The target was the HMA domain of copper-transporting ATPase 2 from Rhizobium meliloti.

Target sequence: VSTNFGIEGMTCASCVRRVEKAITAVPGVASANVNLATERATVQFDGEPDTLAVLHAIEKAGYAPR

Starting minibinder sequence: SSSDDDEILAEIAEILAEIREKVKGFKRLRRIVRSLVEEYEELKAAGGDKTEAAKQLKRVVENYAAGVDEIIAAGASEDD

Every structure and outcome here was computed, and none was measured in an assay.

The predicted effect of R30I/R59Q/V60N on binding was strongly negative. In the starting binder, Arg59 on helix 3 formed a salt bridge with target Glu20, Val60 rested against target Ala13 and Val16, and Arg30 made no lasting contact. The mutant could not be placed reliably on the target. Removing a charge and making a nonpolar contact polar could both have hurt, but their effects were not separated. The starting sequence remained the working design.

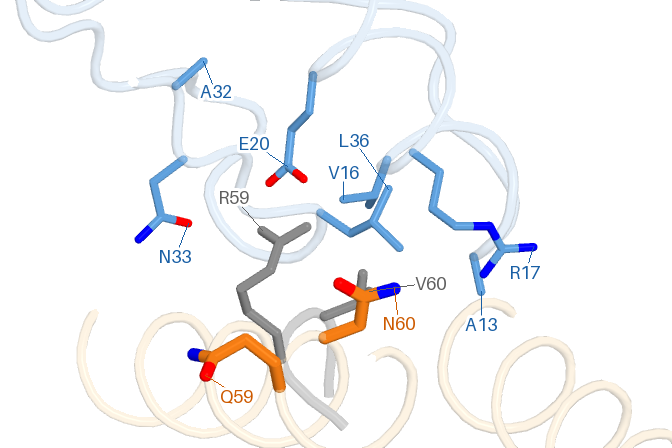
V60N and R59Q near target Ala13, Val16, Glu20 and Asn33, with old side chains gray, new ones orange and target residues blue. In every panel, a dashed line is a polar contact in that particular model; the text follows the consensus of the predictions, so the two can differ.

For G67H, predicted affinity was far below that of the working design. Binder Gly67, on helix 3, lay just within reach of target Asn35, Ala37 and Thr38. With histidine there, no dependable complex emerged, which suggested that the helix passed too close to this target loop to accommodate a ring.

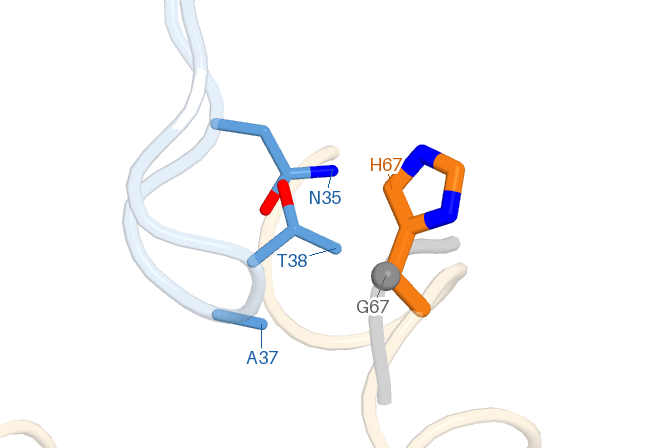
G67H beside target Asn35, Ala37 and Thr38.

Within the binder, E39W did not appreciably alter modelled affinity and was not kept. Glu39, on helix 2, had hydrogen-bonded to the backbone of target Ala13 and Ser14, at the start of a helix, where a carboxylate is often welcome. Tryptophan instead lay against target Ala13 and Arg17, perhaps making up in surface contact what it lost in hydrogen bonding. Binder Ser35 also moved its backbone bond from target Thr11 to Ala13.

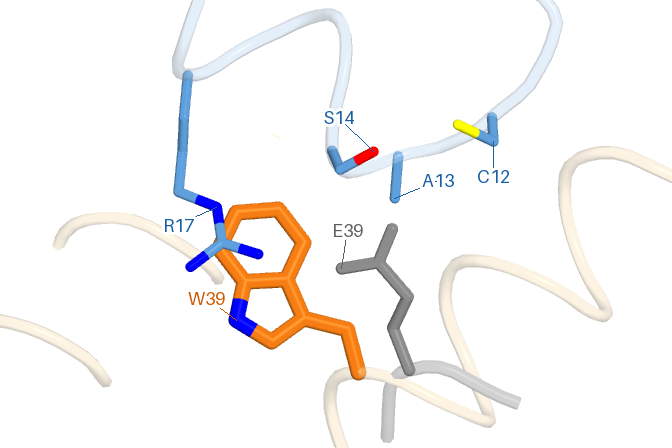
E39W with target Cys12, Ala13, Ser14 and Arg17.

Much weaker binding was computed for L29V/S35M/I71W. Binder Leu29 and Ile71 had both touched target Ala37, while Ser35 had bonded to the backbone of target Thr11. The mutant had no trustworthy placement. Reshaping the nonpolar surface around the alanine or losing the serine hydroxyl could have been responsible.

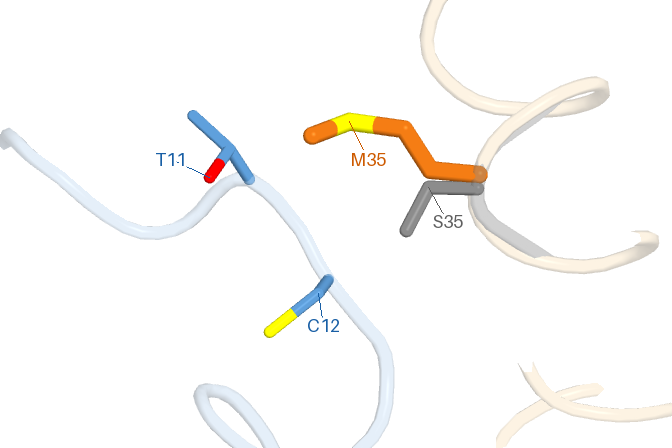
S35M next to target Thr11 and Cys12.

With E39F in place, predicted binding stayed about level, and the working design kept its glutamate. Phenylalanine still touched target Ala13 but could not hydrogen-bond to the backbone. Elsewhere, binder Arg59 lost its salt bridge with target Glu20, while binder Glu70 gained one with target Arg40. Again an aromatic ring was tolerated without benefit.

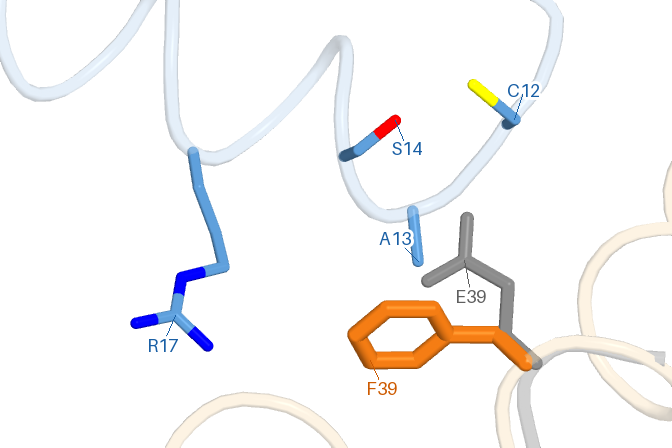
E39F with target Cys12, Ala13, Ser14 and Arg17.

Introducing S35N gave tighter predicted binding, and this mutant became the working design. On binder helix 2, asparagine preserved the hydrogen bond that serine had made to the backbone of target Thr11 and added contact with target Cys12. The larger polar side chain probably fitted this loop more fully while still satisfying its backbone.

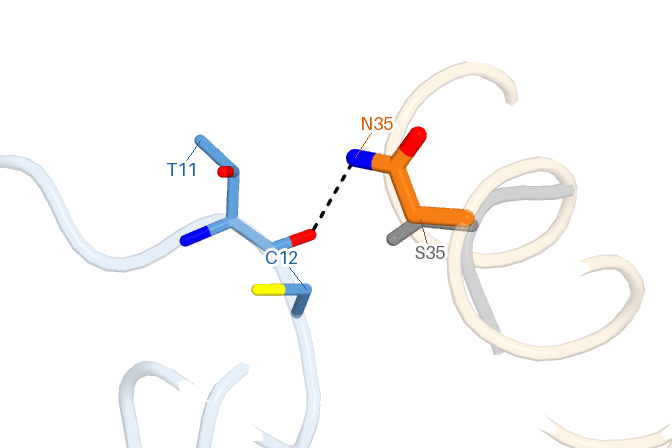
S35N next to target Thr11 and Cys12.

The effect of Y64V on modelled binding was roughly neutral, and it was not adopted. Tyr64, on binder helix 3, had covered target Leu36 and Ala37. Valine reached only the leucine, while binder Asn63 gained contact with target Asn35. The aromatic ring therefore appeared dispensable.

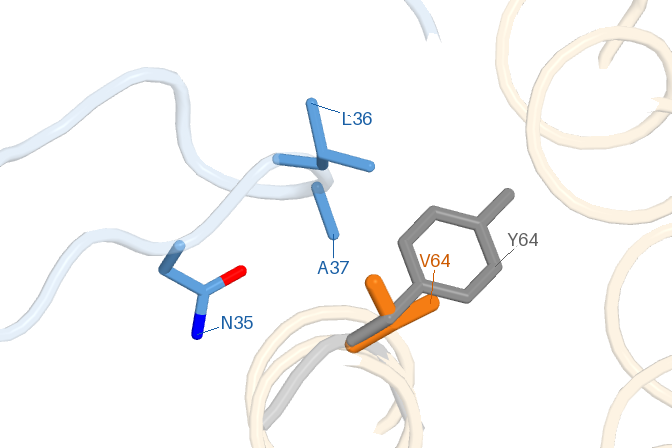
Y64V facing target Asn35, Leu36 and Ala37.

For R31K/N35S/Y64V, predicted affinity was lower than in the working design. Binder Lys31 lost arginine's faint contact with target Thr11, and Val64 again missed target Ala37. Binder Ser35 touched target Cys12 but did not bond to Thr11, and binder Glu39 lost its hold on target Ala13 and Ser14. Undoing the helpful asparagine was a plausible cause, although this mutant did not isolate it.

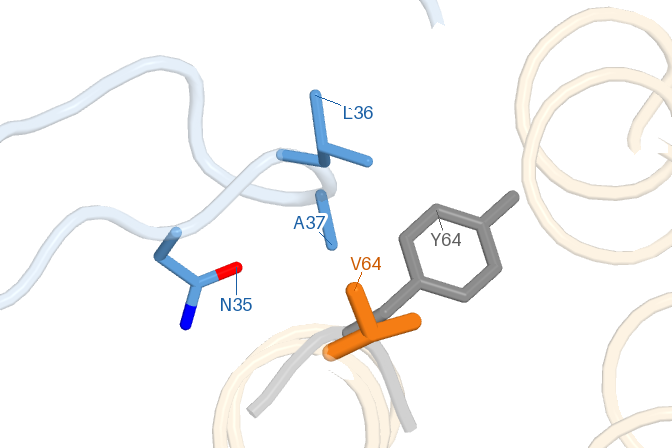
Y64V with target Asn35, Leu36 and Ala37.

The E70H change left the binder's computed affinity essentially unaltered and was not retained. Glu70, on helix 3, had formed a salt bridge with target Arg40, whereas histidine only grazed target Thr38. That charge pair apparently contributed little.

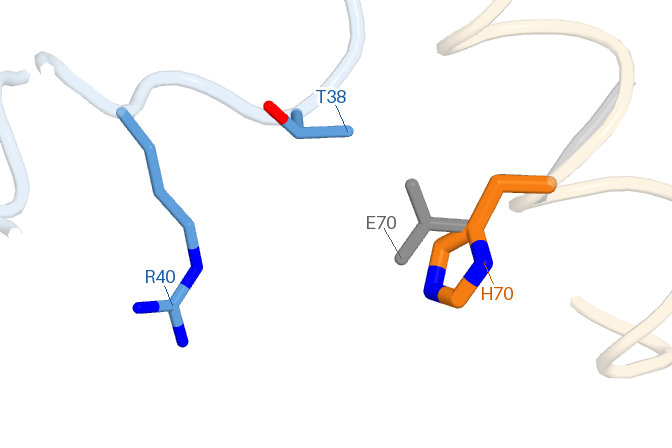
E70H near target Thr38 and Arg40.

Tighter binding was computed for V23T/R31K/Y64V, and all three mutations entered the working design. Position 23, on binder helix 1, had no persistent target contact as valine or threonine. Lys31 brushed target Thr11 as arginine had, and Val64 kept target Leu36 while giving up Ala37. These contacts did not explain the gain, and with Y64V neutral on its own, no single mutation could be credited.

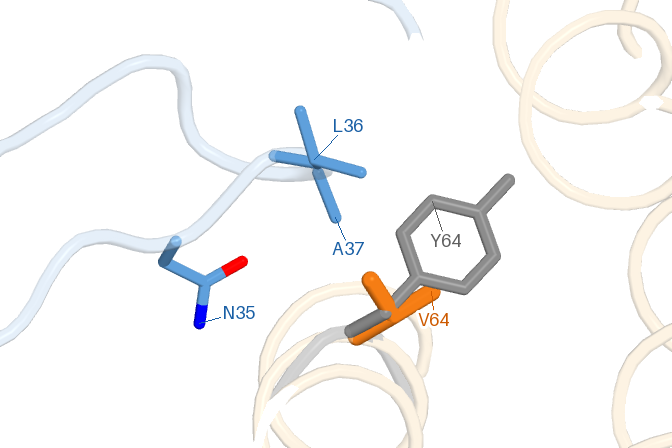
Y64V beside target Asn35, Leu36 and Ala37.

With N35S in place, predicted binding fell. Serine still bonded to the backbone of target Thr11 but lost the contact with Cys12. Backbone hydrogen bonds from binder Arg28 to target Leu36 and from binder Glu39 to target Ser14 also disappeared. This isolated reversal supported keeping asparagine, which may have helped seat helix 2 as a whole.

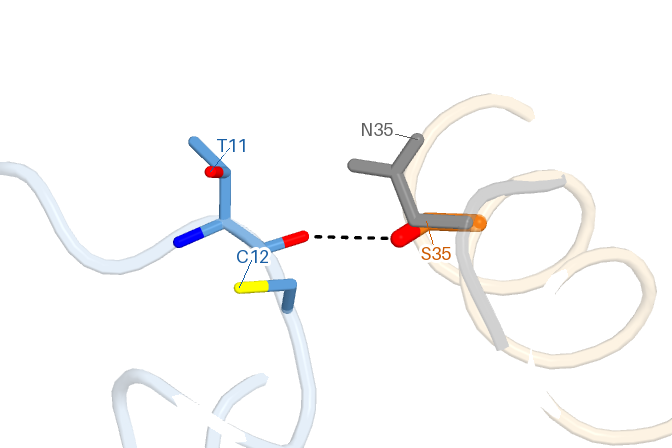
N35S next to target Thr11 and Cys12.

Introducing K31R/R59Q/V64F led to looser modelled binding. Binder Arg31 remained marginal at target Thr11, and Phe64 extended its contact from target Leu36 to include Ala37. Gln59 gave up the salt bridge with target Glu20 and only skimmed target Asn33. The lost charge pair was a reasonable suspect, though the mutant also reversed or replaced two mutations from the preceding gain.

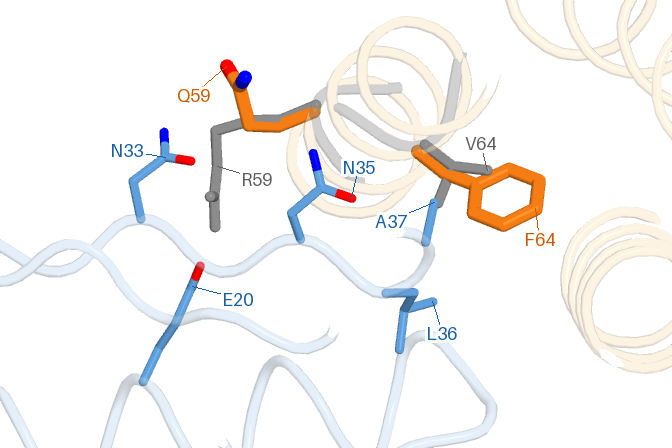
V64F and R59Q with target Glu20, Asn33, Leu36 and Ala37.

The predicted effect of I71Q was about neutral, so isoleucine stayed. Ile71, on binder helix 3, had leaned on target Ala37 and Thr38, and glutamine retained only Ala37. Binder Glu39 and Asn63 also lost bonds to the backbone of target Ser14 and Val34, respectively. Position 71 did not seem to require a strictly nonpolar side chain.

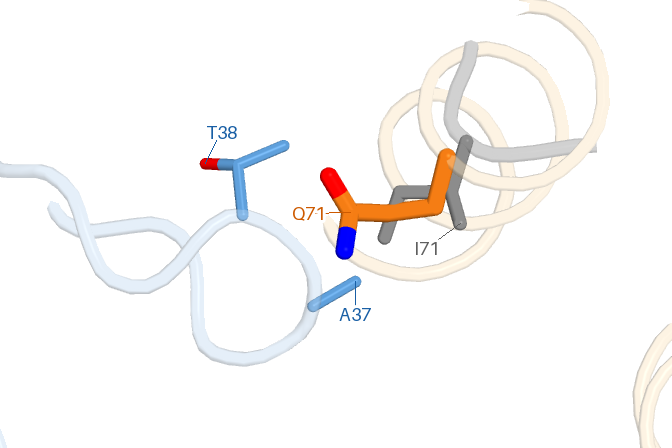
I71Q beside target Ala37 and Thr38.

For V60M/N63V/E70Q, expected affinity was sharply lowered relative to the working design. Binder Met60 added target Leu36 to its contacts with Ala13 and Val16, and position 70 remained at the fringe of target Thr38. Val63 kept a main-chain bond to target Asn35 but lost asparagine's hydrogen bonds to target Asn33 and the Val34 backbone. Those losses, or crowding by methionine, may have outweighed the added contact.

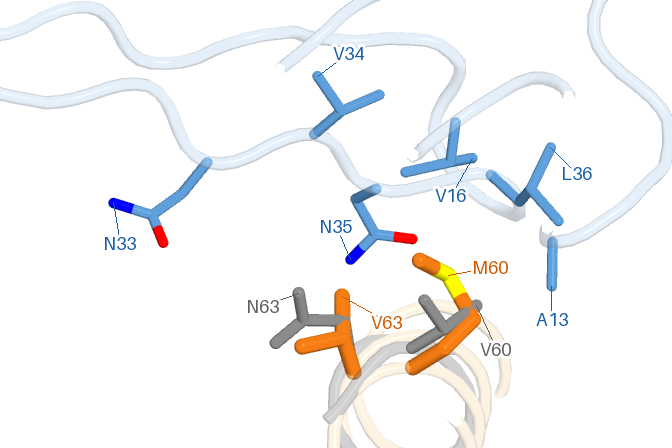
V60M and N63V among target Ala13, Val16, Asn33, Val34, Asn35 and Leu36.

On its own, E70Q did not noticeably change the binder's predicted affinity and was left out. Glutamate and glutamine alike scarcely reached target Thr38. This pointed to V60M, N63V or their combination as the source of the previous mutant's large loss.

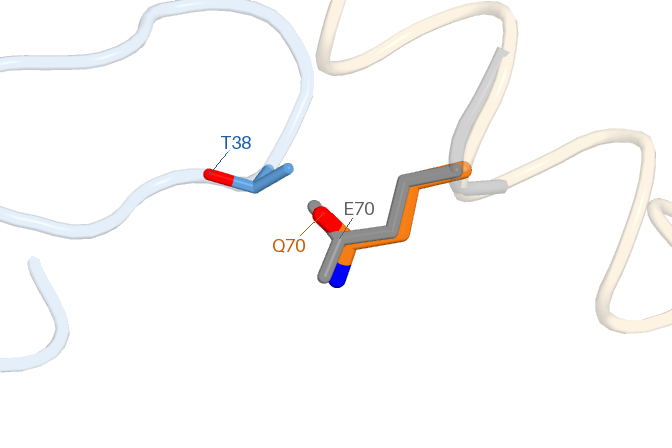
E70Q near target Thr38.

Far weaker binding was computed for E39I. Binder Glu39 had nestled against target Cys12 and Ala13 while bonding to the backbone of Ala13 and Ser14, and the mutant yielded no reliable bound arrangement. Because tryptophan and phenylalanine had been tolerated, albeit in the starting design, lost hydrogen bonds seemed an incomplete explanation. Isoleucine branches close to the backbone and may have fitted poorly against the start of the target helix.

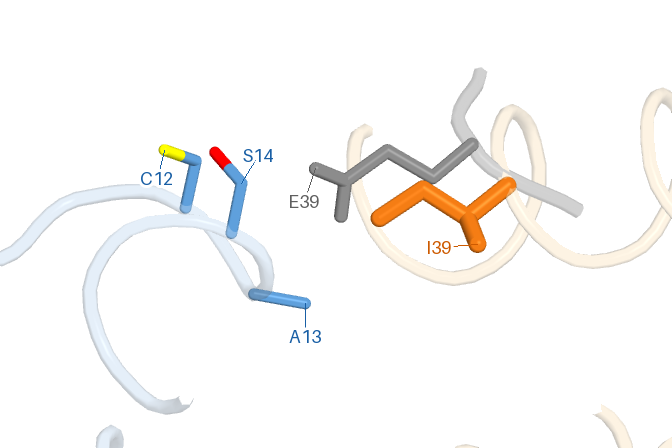
E39I with target Cys12, Ala13 and Ser14.

With K31R/A53E/V60N in place, modelled binding fell steeply. Neither Arg31 nor Glu53 of the binder held a lasting target contact. Asn60 still met target Ala13 and Val16, but set a polar amide against nonpolar side chains, a likely penalty that was not tested alone. Binder Arg28 gained a salt bridge with target Glu39 but lost its bond to the target Leu36 backbone, and binder Asn35 lost its bond to target Thr11.

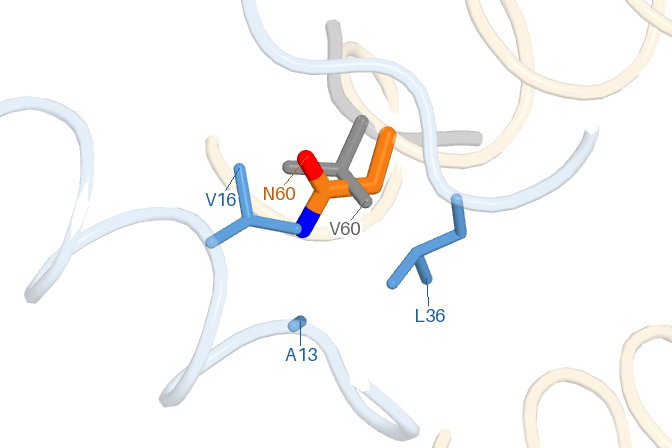
V60N facing target Ala13, Val16 and Leu36.

Introducing L57I produced tighter predicted binding, and the mutation was carried forward. At this position on binder helix 3, both leucine and isoleucine made only glancing contact with target Ala13. Farther along the helix, binder Asn63 gained contact with target Asn35. A small shift in helix packing was possible, but the local contacts did not account for the improvement.

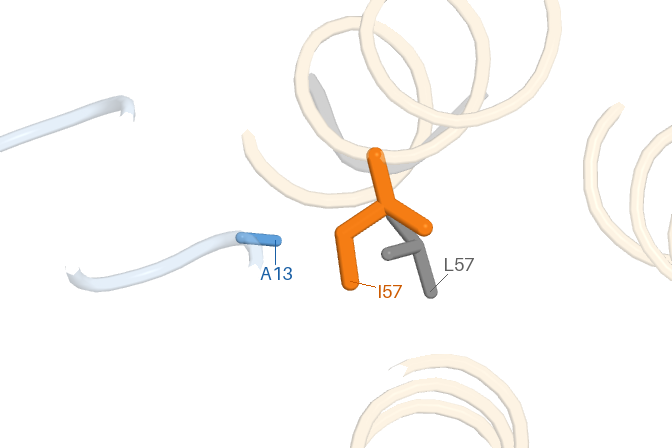
L57I near target Ala13.

The best design overall carried V23T/R31K/S35N/L57I/Y64V. It had a confidently modelled interface and was predicted to bind far better than the starting binder.

Final sequence: SSSDDDEILAEIAEILAEIREKTKGFKRLRKIVRNLVEEYEELKAAGGDKTEAAKQIKRVVENVAAGVDEIIAAGASEDD

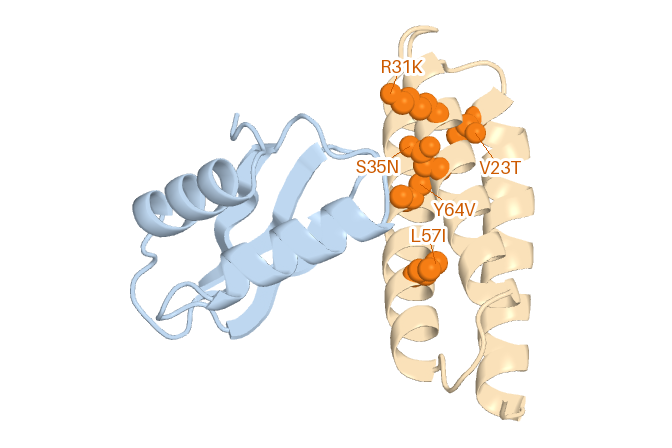
The whole final complex, with the target pale blue, the binder pale orange and side chains that differ from the start as orange spheres.

The predictions favored a binder whose helices combined hydrogen bonds to the target backbone with compact nonpolar contacts. On helix 2, they preferred asparagine over serine at position 35, beside target Thr11 and Cys12. Glutamate at position 39 suited the backbone of target Ala13 and Ser14, with aromatic rings tolerated but no better. Binder Arg28 bonded to the backbone of target Leu36 and Ala37, while binder Leu29, Ile32 and Leu36 covered target Ala37, Leu36 and Ala13, respectively, though none of these was varied alone.

On helix 3, the favored designs kept a small nonpolar Val60 against target Ala13 and Val16, a positive Arg59 opposite target Glu20, and a hydrogen-bonding Asn63 along target Asn33 to Asn35. The evidence for those three came only from combined mutations. Isoleucine was preferred to leucine at binder position 57, valine sufficed at 64, and positions 70 and 71 accepted glutamine. The clearest things to avoid were histidine in place of binder Gly67 and isoleucine at position 39. With less certainty about the cause, the predictions also disfavored combinations that made position 60 polar or larger, removed the charge at 59 or the amide at 63, or put bulky side chains at 35 and 71.